# An antibody Fv against a Conchiformibius steedae protein

An arginine stands on a strand at this site, bringing a long, positively charged side chain to a surface bordered by loops rich in glycine and alanine. The target is a carboxypeptidase regulatory-like domain-containing protein from Conchiformibius steedae, possibly a single domain of it.

Target sequence: MSLRLPRRAAVSSRYSGRGYIAGTGAGIVTVNGIPARRKIYLYDCASMRCVRSTWSAADGTYRLSHLDHRRDYLLLARDYKGEYEPVAYDFVRPKVDSG

The binder is an antibody Fv, with chains VH and VL, each numbered sequentially.

Starting design: VH: QVQLTESGPGLVAPSQSLSITCTVSGFSLTLYHVHWVRQPPGKGLEWLVVIFAGGSAFYNSALKSRLSISKDNSKSQVFLKMNSLQTDDTAMYYCARLGEENYWGQGTTLTVSS VL: DIELTQSPATLSVTPGDSVSLSCRASQSVDIYLHWYQQKSHESPRLLIKYVSTLDSGIPSRFSGSGSGTDFTLSINSVETEDFGMYFCQQSLGLPYTFGGGTKLEIK

Here is the predicted structure of the unmutated complex.
């Protein structure tokens, strides 16, 4: 049975803040170990609402900004052609910008 | 502390090859990409190549036939080679870790001259 | 390749002036637009990452804005240490590309 998640981000200040999630180093998006550009969806772990979406860069890096840093998120990178399984990172806690 | 340091030959004759080494410290080459960028005197920045943490690479297409990149993860070294040098390859050559945190080497100057 | 076009090529200003530097991309770069400062004989220094986020240690007189293809670096009340070259750079696509630069010089 396939997991089906909403792919449209809800616009809500409830998920807004000074937090960010960035994919650098070990956390970059890859396909079969090769850095890749993929659609990324961010879900609030508590409600499972889609709160953000973005595209990763060609080198697999990404950044999701202006997040409520006190929530945990599920990050899902999806192959839009359906050729590969999605990659997920569960319980991701945003960092806060220093300045 | 993160540091990158380039070392290269300085002066090279036309048609010869360039070999430069980027020695890194404070991070693992298995976890971060390393980029090479050059800057001709008084001119802008030209991106050359990236070697990915996983070991594959992506080259600037204009220079692809003349460039090769490799690394030794255990020695924390990245190696750039460029063949068939011409005078317009004269530039400052930088290695860098680019991303959420940016770190650049001090650069090494290459002069291609008779 | 994604081309970045910076304007103006040169800005001549007096310390205390406020200025804006423009960077235009040939196609959308989403949030993957960054600004660097480079002084003579130095490596580039990151100022602003992902359009509007100041890098650590960068003074608050610097700010970034824009979206998609049109981006602006603003300096509120230029100080004497701010004179030098400014480059935009995109990281959405490979190869990475840089703008041609804007020289900020004393009037």
């Amino acid at each position: 049975m396939s997991l089906r998640l909403p792919r449209r981000a809800a616009v809500s200040s409830r998920y807004s803040g000074r937090g960010y999630i960035a994919g650098t180093g070990a956390g970059i998006v890859t396909v079969n170990g090769i850095p890749a550009r993929r659609k990324i969806y961010l879900y609030d772990c508590a409600s499972m609402r889609c709160v953000r979406s973005t595209w990763s860069a060609a080198d697999g890096t990404y950044r999701l900004s202006h997040l409520d840093h006190r929530r945990d998120y599920l990050l899902l990178a999806r192959d839009y052609k359906g050729e590969y399984e999605p990659v997920a990172y569960d319980f991701v806690r945003p960092k806060v910008d220093s300045g | 502390q993160v540091q990158l340091t380039e070392s290269g030959p300085g002066l090279v004759a036309p048609s010869q090859s360039l070999s430069i080494t980027c020695t890194v410290s404070g991070f693992s080459l298995t976890l971060y990409h390393v980029h090479w960028v050059r800057q001709p005197p008084g001119k802008g920045l030209e991106w050359l190549v990236v070697i990915f943490a996983g070991g594959s690479a992506f080259y600037n297409s204009a220079l692809k036939s003349r460039l090769s990149i490799s690394k030794d993860n255990s020695k924390s070294q990245v190696f750039l080679k460029m063949n068939s040098l011409q005078t317009d390859d004269t530039a400052m050559y930088y290695c860098a870790r680019l991303g959420e945190e940016n770190y650049w080497g001090q650069g090494t100057t290459l002069t291609v001259s008779s | 390749d994604i081309e970045l076009t910076q304007s103006p090529a040169t800005l001549s200003v007096t310390p205390g002036d406020s200025v804006s530097l423009s960077c235009r991309a040939s196609q959308s770069v989403d949030i993957y637009l960054h600004w660097y400062q480079q002084k003579s004989h130095e490596s580039p220094r990151l100022l602003i990452k992902y359009v509007s986020t100041l890098d650590s240690g960068i003074p608050s007189r610097f700010s970034g804005s824009g979206s998609g293809t049109d981006f602006t670096l603003s300096i509120n009340s230029v100080e004497t240490e701010d004179f030098g070259m400014y480059f935009c750079q995109q990281s959405l696509g490979l190869p990475y590309t840089f703008g041609g630069g804007t020289k900020l010089e004393i009037k």

All structures here are computational predictions, and every outcome is calculated from the modelled interface, not measured. Each variant is compared with the reference, the best design so far. Binder residues carry a VH or VL label, and unlabelled residues belong to the target.

## VL CDR3 and the surrounding loops

Problem: What does VL L92S, a small polar side chain in CDR3, do to predicted binding?

Solution: Predicted binding is about the same. The leucine rests against the target's R37, while the serine forms a hydrogen bond to it, and both keep a backbone-to-backbone bond with A58. VL Y32 loses its bond to the A57 backbone. The exchanges seem to balance, and the starting design remains the reference.

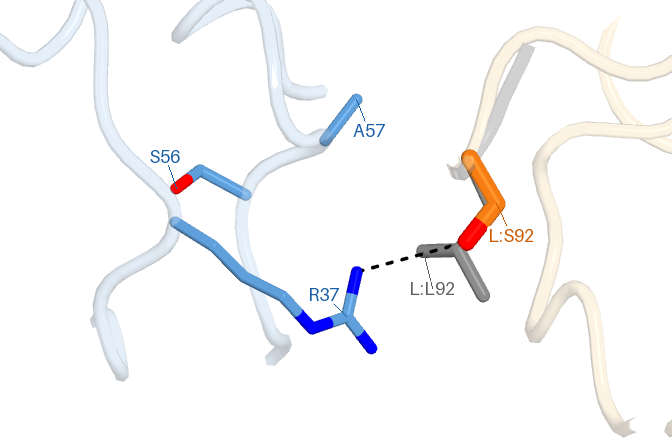
VL L92S near R37, S56 and A57, with the old side chain gray, the new one orange and target residues blue. Only one of the repeated predictions is pictured each time, with dashes for its possible hydrogen bonds; the text follows the consensus of the predictions, so the two can differ.

Problem: Next door, what comes of VL G93Y?

Solution: There is no real change in predicted binding. The glycine only grazes A58, and the tyrosine, for all its size, only grazes R37 and A58. VL Y32 loses contact with S56 and its bonds to the A57 and T61 backbones, at no evident net cost. The mutation is not kept.

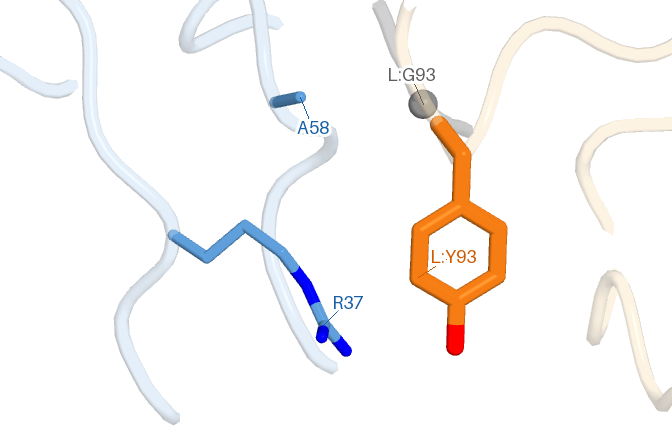
VL G93Y with the target's R37 and A58.

Problem: How does the design respond to VH F52V/VL Y50R, a mutation in each chain's CDR2?

Solution: Predicted binding is far weaker, and the variant has no reliable placement on the target. In the reference, VH F52 lies against P35 and D59, and VL Y50 against R63. Valine may be too short to replace the ring, and the new arginine may repel R63, but the pair cannot tell us which matters.

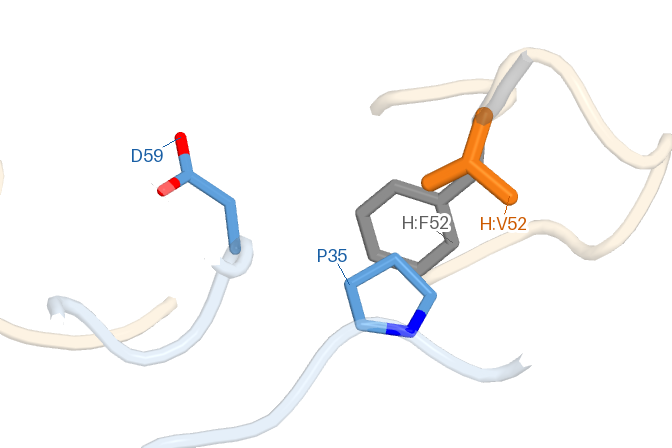
VH F52V laid onto the reference pose, with P35 and D59.

Problem: Back in VL CDR3, what about VL G93R?

Solution: This makes predicted binding much weaker, with no dependable model of the complex. The glycine scarcely touches A58, so there is little contact to lose. Since tyrosine is tolerated here, size alone is an unlikely cause, and repulsion from the nearby R37 is a reasonable inference.

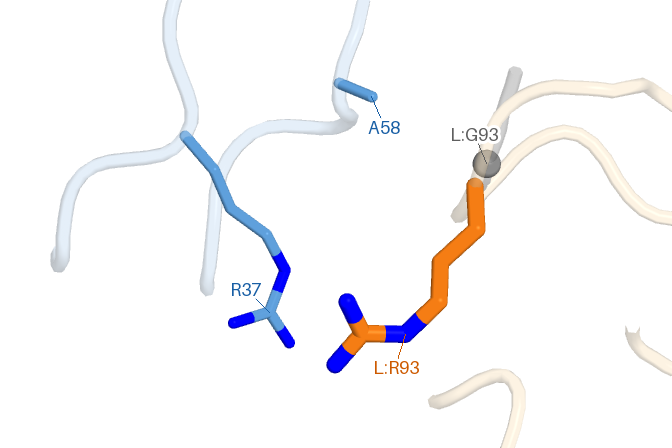
VL G93R with R37 and A58.

## VL CDR1

Problem: What happens with VL Y32D, which trades an aromatic ring for a short acid?

Solution: Predicted binding becomes far weaker, and the binding pose is uncertain. The tyrosine forms hydrogen bonds to the backbone of W55, A57 and T61 while nestling against S56, A57 and Y62. Aspartate can accept hydrogen bonds, but probably lacks the reach and the flat surface for this spot.

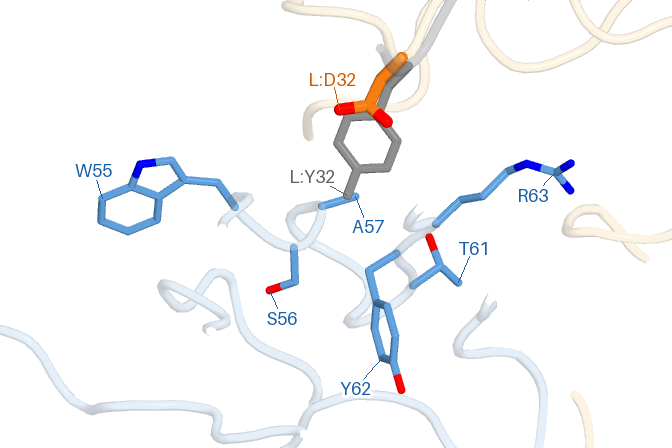
VL Y32D laid onto the reference pose, among W55, S56, A57, T61, Y62 and R63.

Problem: And VL Y32L/S91P, which pairs a hydrophobic residue there with a proline in CDR3?

Solution: The result is much weaker predicted binding, without a trustworthy pose. Leucine has no hydroxyl to take over the tyrosine's hydrogen bonds. VL S91 only brushes A57, but proline could distort its loop, so either mutation may be responsible.

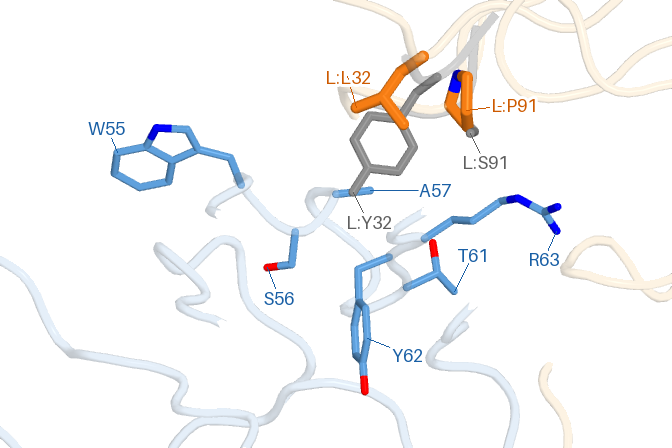
VL Y32L/S91P laid onto the reference pose, near W55, S56, A57, T61, Y62 and R63.

## The CDR2 loops and their neighbours

Problem: What follows from VH A53Y/G54N, which enlarges adjacent residues in CDR2?

Solution: Predicted binding is stronger, and this variant becomes the reference. Neither original residue has a steady contact with the target. Now VH Y53 lies against G25, A26 and I28, and VH N54 forms a hydrogen bond to the G33 backbone. Glycines leave their main chain exposed, which plausibly suits both a flat ring and an amide.

VH CDR1 changes partners too. VH L31 gains a backbone-to-backbone bond with A26, VH H33 leaves D59 to touch G25 and bond to its backbone, and VH Y32 loses its close contact with G25. The gain belongs to the pair, since neither mutation is tested alone.

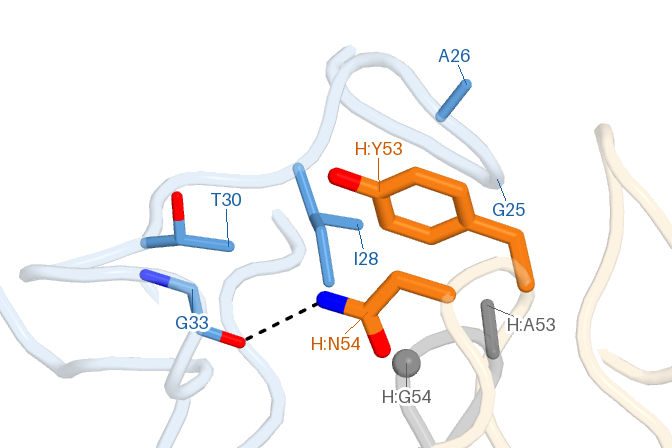
VH A53Y/G54N with G25, A26, I28, T30 and G33.

Problem: On this new reference, how does VH Y32L/VL Y50N fare, changing tyrosines in VH CDR1 and VL CDR2?

Solution: Predicted binding is weaker by a wide margin, and no convincing pose emerges. VH Y32 now only skims G25, whereas VL Y50 lies against R63. An aromatic face suits arginine's flat, charged tip, so losing VL Y50 is a plausible cause, though VH Y32 could also be supporting its own loop.

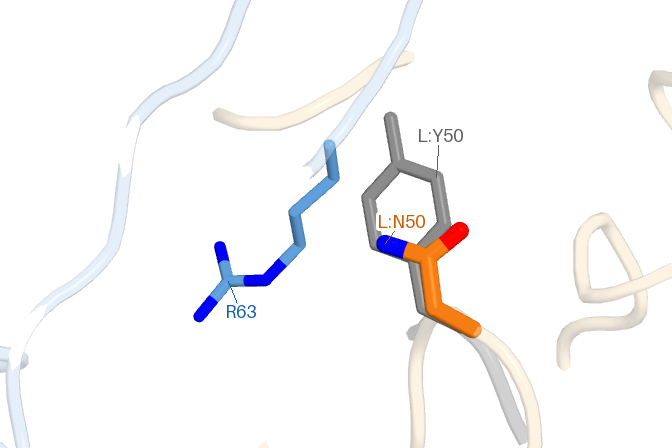
VL Y50N with R63.

Problem: What is the effect of VL V51A, a small trim in CDR2?

Solution: It gives weaker predicted binding. Neither valine nor alanine makes steady contact with the target, yet VH H33 loses its bond to G25, VH F52 its contact with I28, and VL Y32 its bond to A57. The effect seems indirect, and the contacts do not show how it arises.

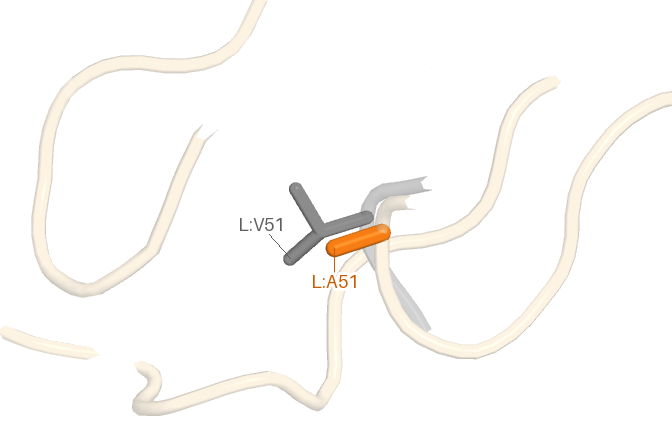
VL V51A, with no target residue close enough to be drawn.

## The CDR3 and CDR1 loops

Problem: Where does VH E100V/VL L94Y, a mutation in each CDR3, leave the design?

Solution: Predicted binding is far weaker, and the complex cannot be modelled with confidence. VH E100 forms a salt bridge with R63 and also lies against Y20, A22 and T24. Valine cannot supply that charge. VL L94 sits against A58 and D59, where tyrosine might crowd the loop, so the cause stays unresolved.

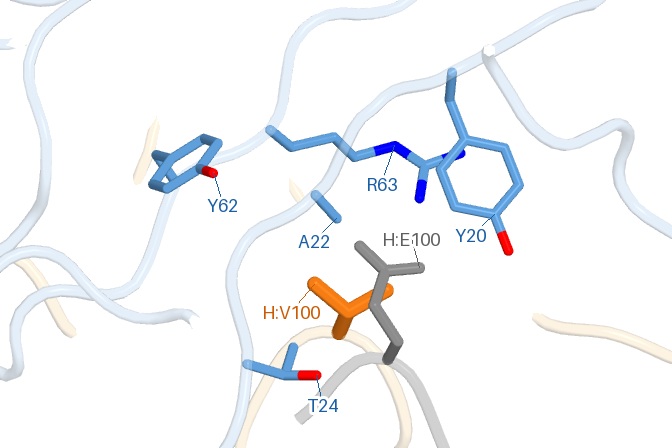
VH E100V with Y20, A22, T24, Y62 and R63.

Problem: What does VL Y32T do, offering a hydroxyl on a short side chain in CDR1?

Solution: Predicted binding is again much weaker, with the pose in doubt. Threonine's hydroxyl sits near its own backbone, probably too far from the tyrosine's partners W55, A57 and T61, and it has no ring to lay against S56 and Y62. Taken with aspartate and leucine, this suggests the position needs reach, bulk and a polar tip together.

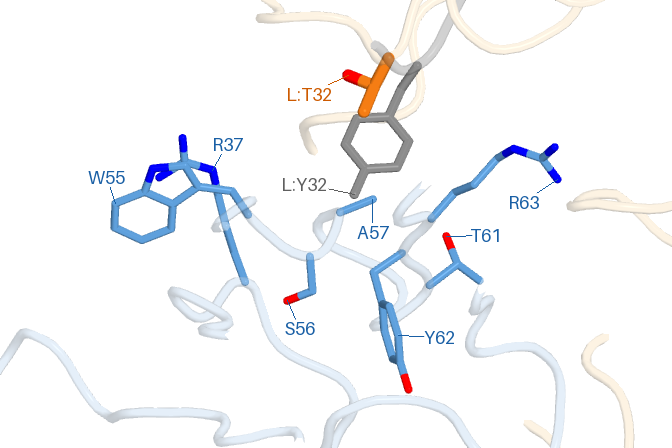
VL Y32T with R37, W55, S56, A57, T61, Y62 and R63.

Problem: How about VL S91A/Y96F, which removes a hydroxyl from each of these CDR3 residues?

Solution: The variant has weaker predicted binding. Like the serine, VL A91 only brushes A57 and D59. VL F96 rests against D59 but cannot form the tyrosine's hydrogen bond to it. Leaving that carboxylate without its donor is a likely cost, although the mutations are not separated. VH H33 also loses its bond to G25, and VH F52 its contact with I28.

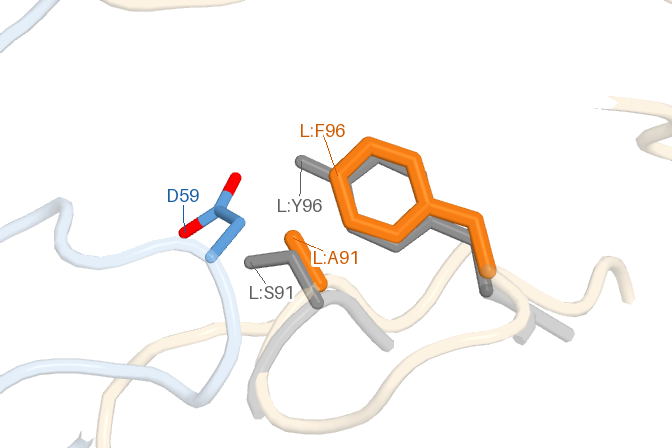
VL S91A/Y96F with D59.

Problem: What results from VH F52L/E100S, in CDR2 and CDR3?

Solution: Far weaker binding is predicted, with no reliable pose. VH F52 spans I28, P35 and D59, which leucine may cover less well. Serine is short and neutral, so it cannot replace the salt bridge from VH E100 to R63. Either loss, or both, could explain the result.

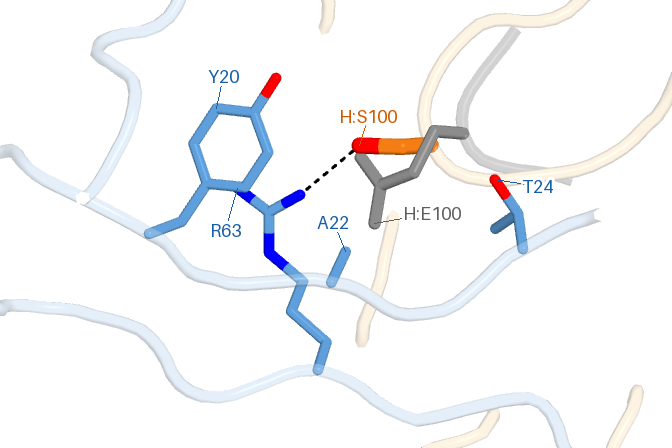
VH E100S with Y20, A22, T24 and R63.

Problem: What does VL L92W, the largest aromatic side chain, do in CDR3?

Solution: It yields stronger predicted binding and becomes the reference. By this stage the leucine offers only its backbone bond with A58. Tryptophan keeps that bond, lies against R37, W55 and A57, and adds a hydrogen bond from its own backbone to R37. VL Y32 loses its bond to A57. Serine made no difference on the starting design, so the broad indole ring, well suited to arginine and aromatic neighbours, probably supplies the gain.

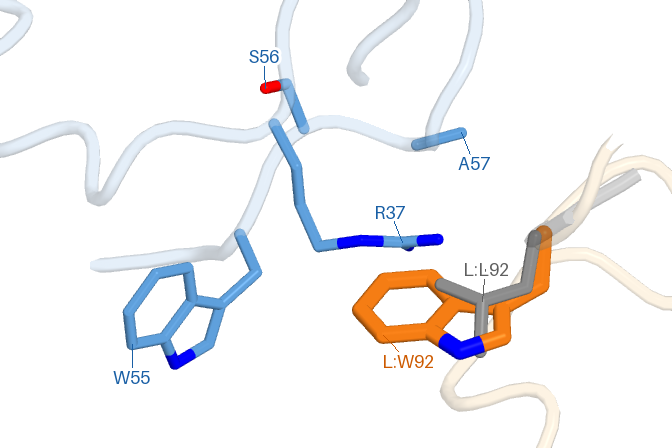
VL L92W with R37, W55, S56 and A57.

Problem: With the tryptophan in place, what comes of VL D30S/G93L, in CDR1 and CDR3?

Solution: Predicted binding turns out weaker. Serine loses the aspartate's faint contact with T54, and leucine, like glycine, only grazes R37 and A58. Elsewhere, VL W92 loses its backbone bond to R37, VL Y32 its contact with S56, and VL I31 its contact with R63. The mutations may unsettle their neighbours, but neither can be singled out.

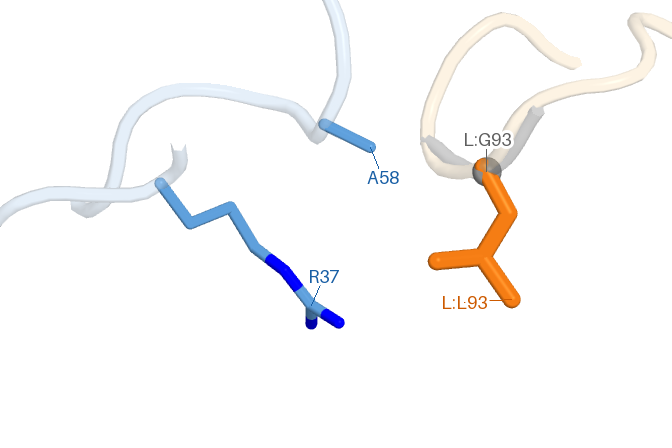
VL G93L with R37 and A58.

Problem: What happens with VH H33A/E100D, which shortens a residue in CDR1 and another in CDR3?

Solution: Predicted binding is essentially unchanged, and the reference stands. Alanine gives up the histidine's bond to G25 and its contacts with G25 and I28. Aspartate keeps the R63 salt bridge and the A22 contact, but loses Y20 and sits near the like charge of D97. VL I31 also leaves R63. Compared with the valine and serine variants, each carrying another mutation, this suggests that charge matters more than length at VH position 100.

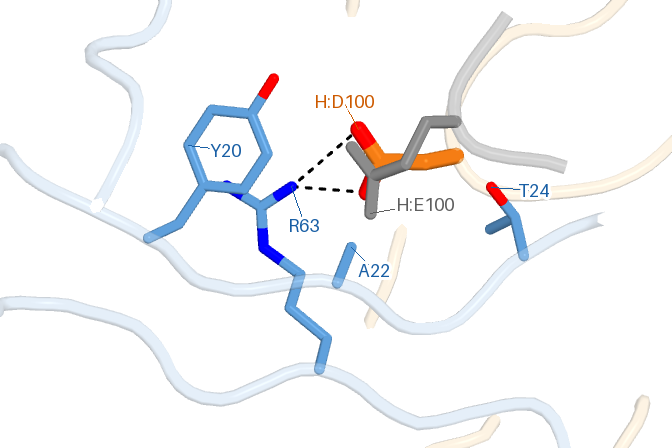
VH E100D with Y20, A22, T24 and R63.

## What the target asks of a binder

The best design carries VH A53Y/G54N and VL L92W. Its predicted binding is far stronger than that of the starting design, and its modelled interface is moderately confident.

Final design: VH: QVQLTESGPGLVAPSQSLSITCTVSGFSLTLYHVHWVRQPPGKGLEWLVVIFYNGSAFYNSALKSRLSISKDNSKSQVFLKMNSLQTDDTAMYYCARLGEENYWGQGTTLTVSS VL: DIELTQSPATLSVTPGDSVSLSCRASQSVDIYLHWYQQKSHESPRLLIKYVSTLDSGIPSRFSGSGSGTDFTLSINSVETEDFGMYFCQQSWGLPYTFGGGTKLEIK

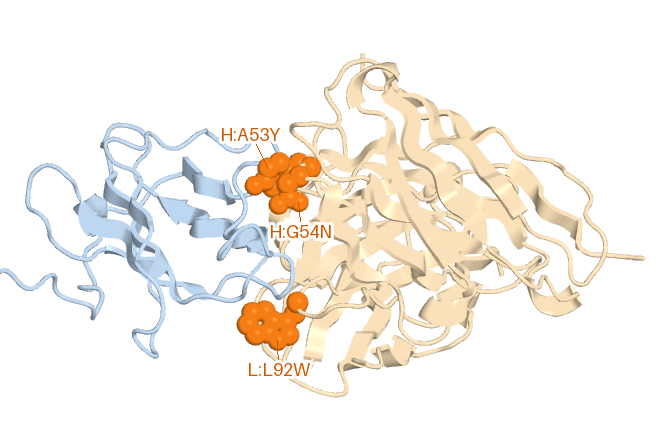
The final complex, with the target pale blue, the binder pale orange and side chains that differ from the start as orange spheres.

The predictions favor tyrosine at VL 32, reaching the backbone of W55 and T61, and tryptophan at VL 92, lying against R37, W55 and A57. They also favor tyrosine and asparagine together at VH 53 and 54, along the loop from G25 to G33.

On evidence from paired mutations, they favor an acid at VH 100 and an aromatic ring at VL 50 to meet R63, phenylalanine at VH 52 against P35, and a tyrosine hydroxyl at VL 96 for D59. VH H33 appears replaceable, at least alongside VH E100D.

The predictions argue against shrinking VL Y32, placing arginine at VL 93 near R37, and trimming VL V51, even though it makes no steady contact. Added bulk appears to help where it finds target surface to lie against.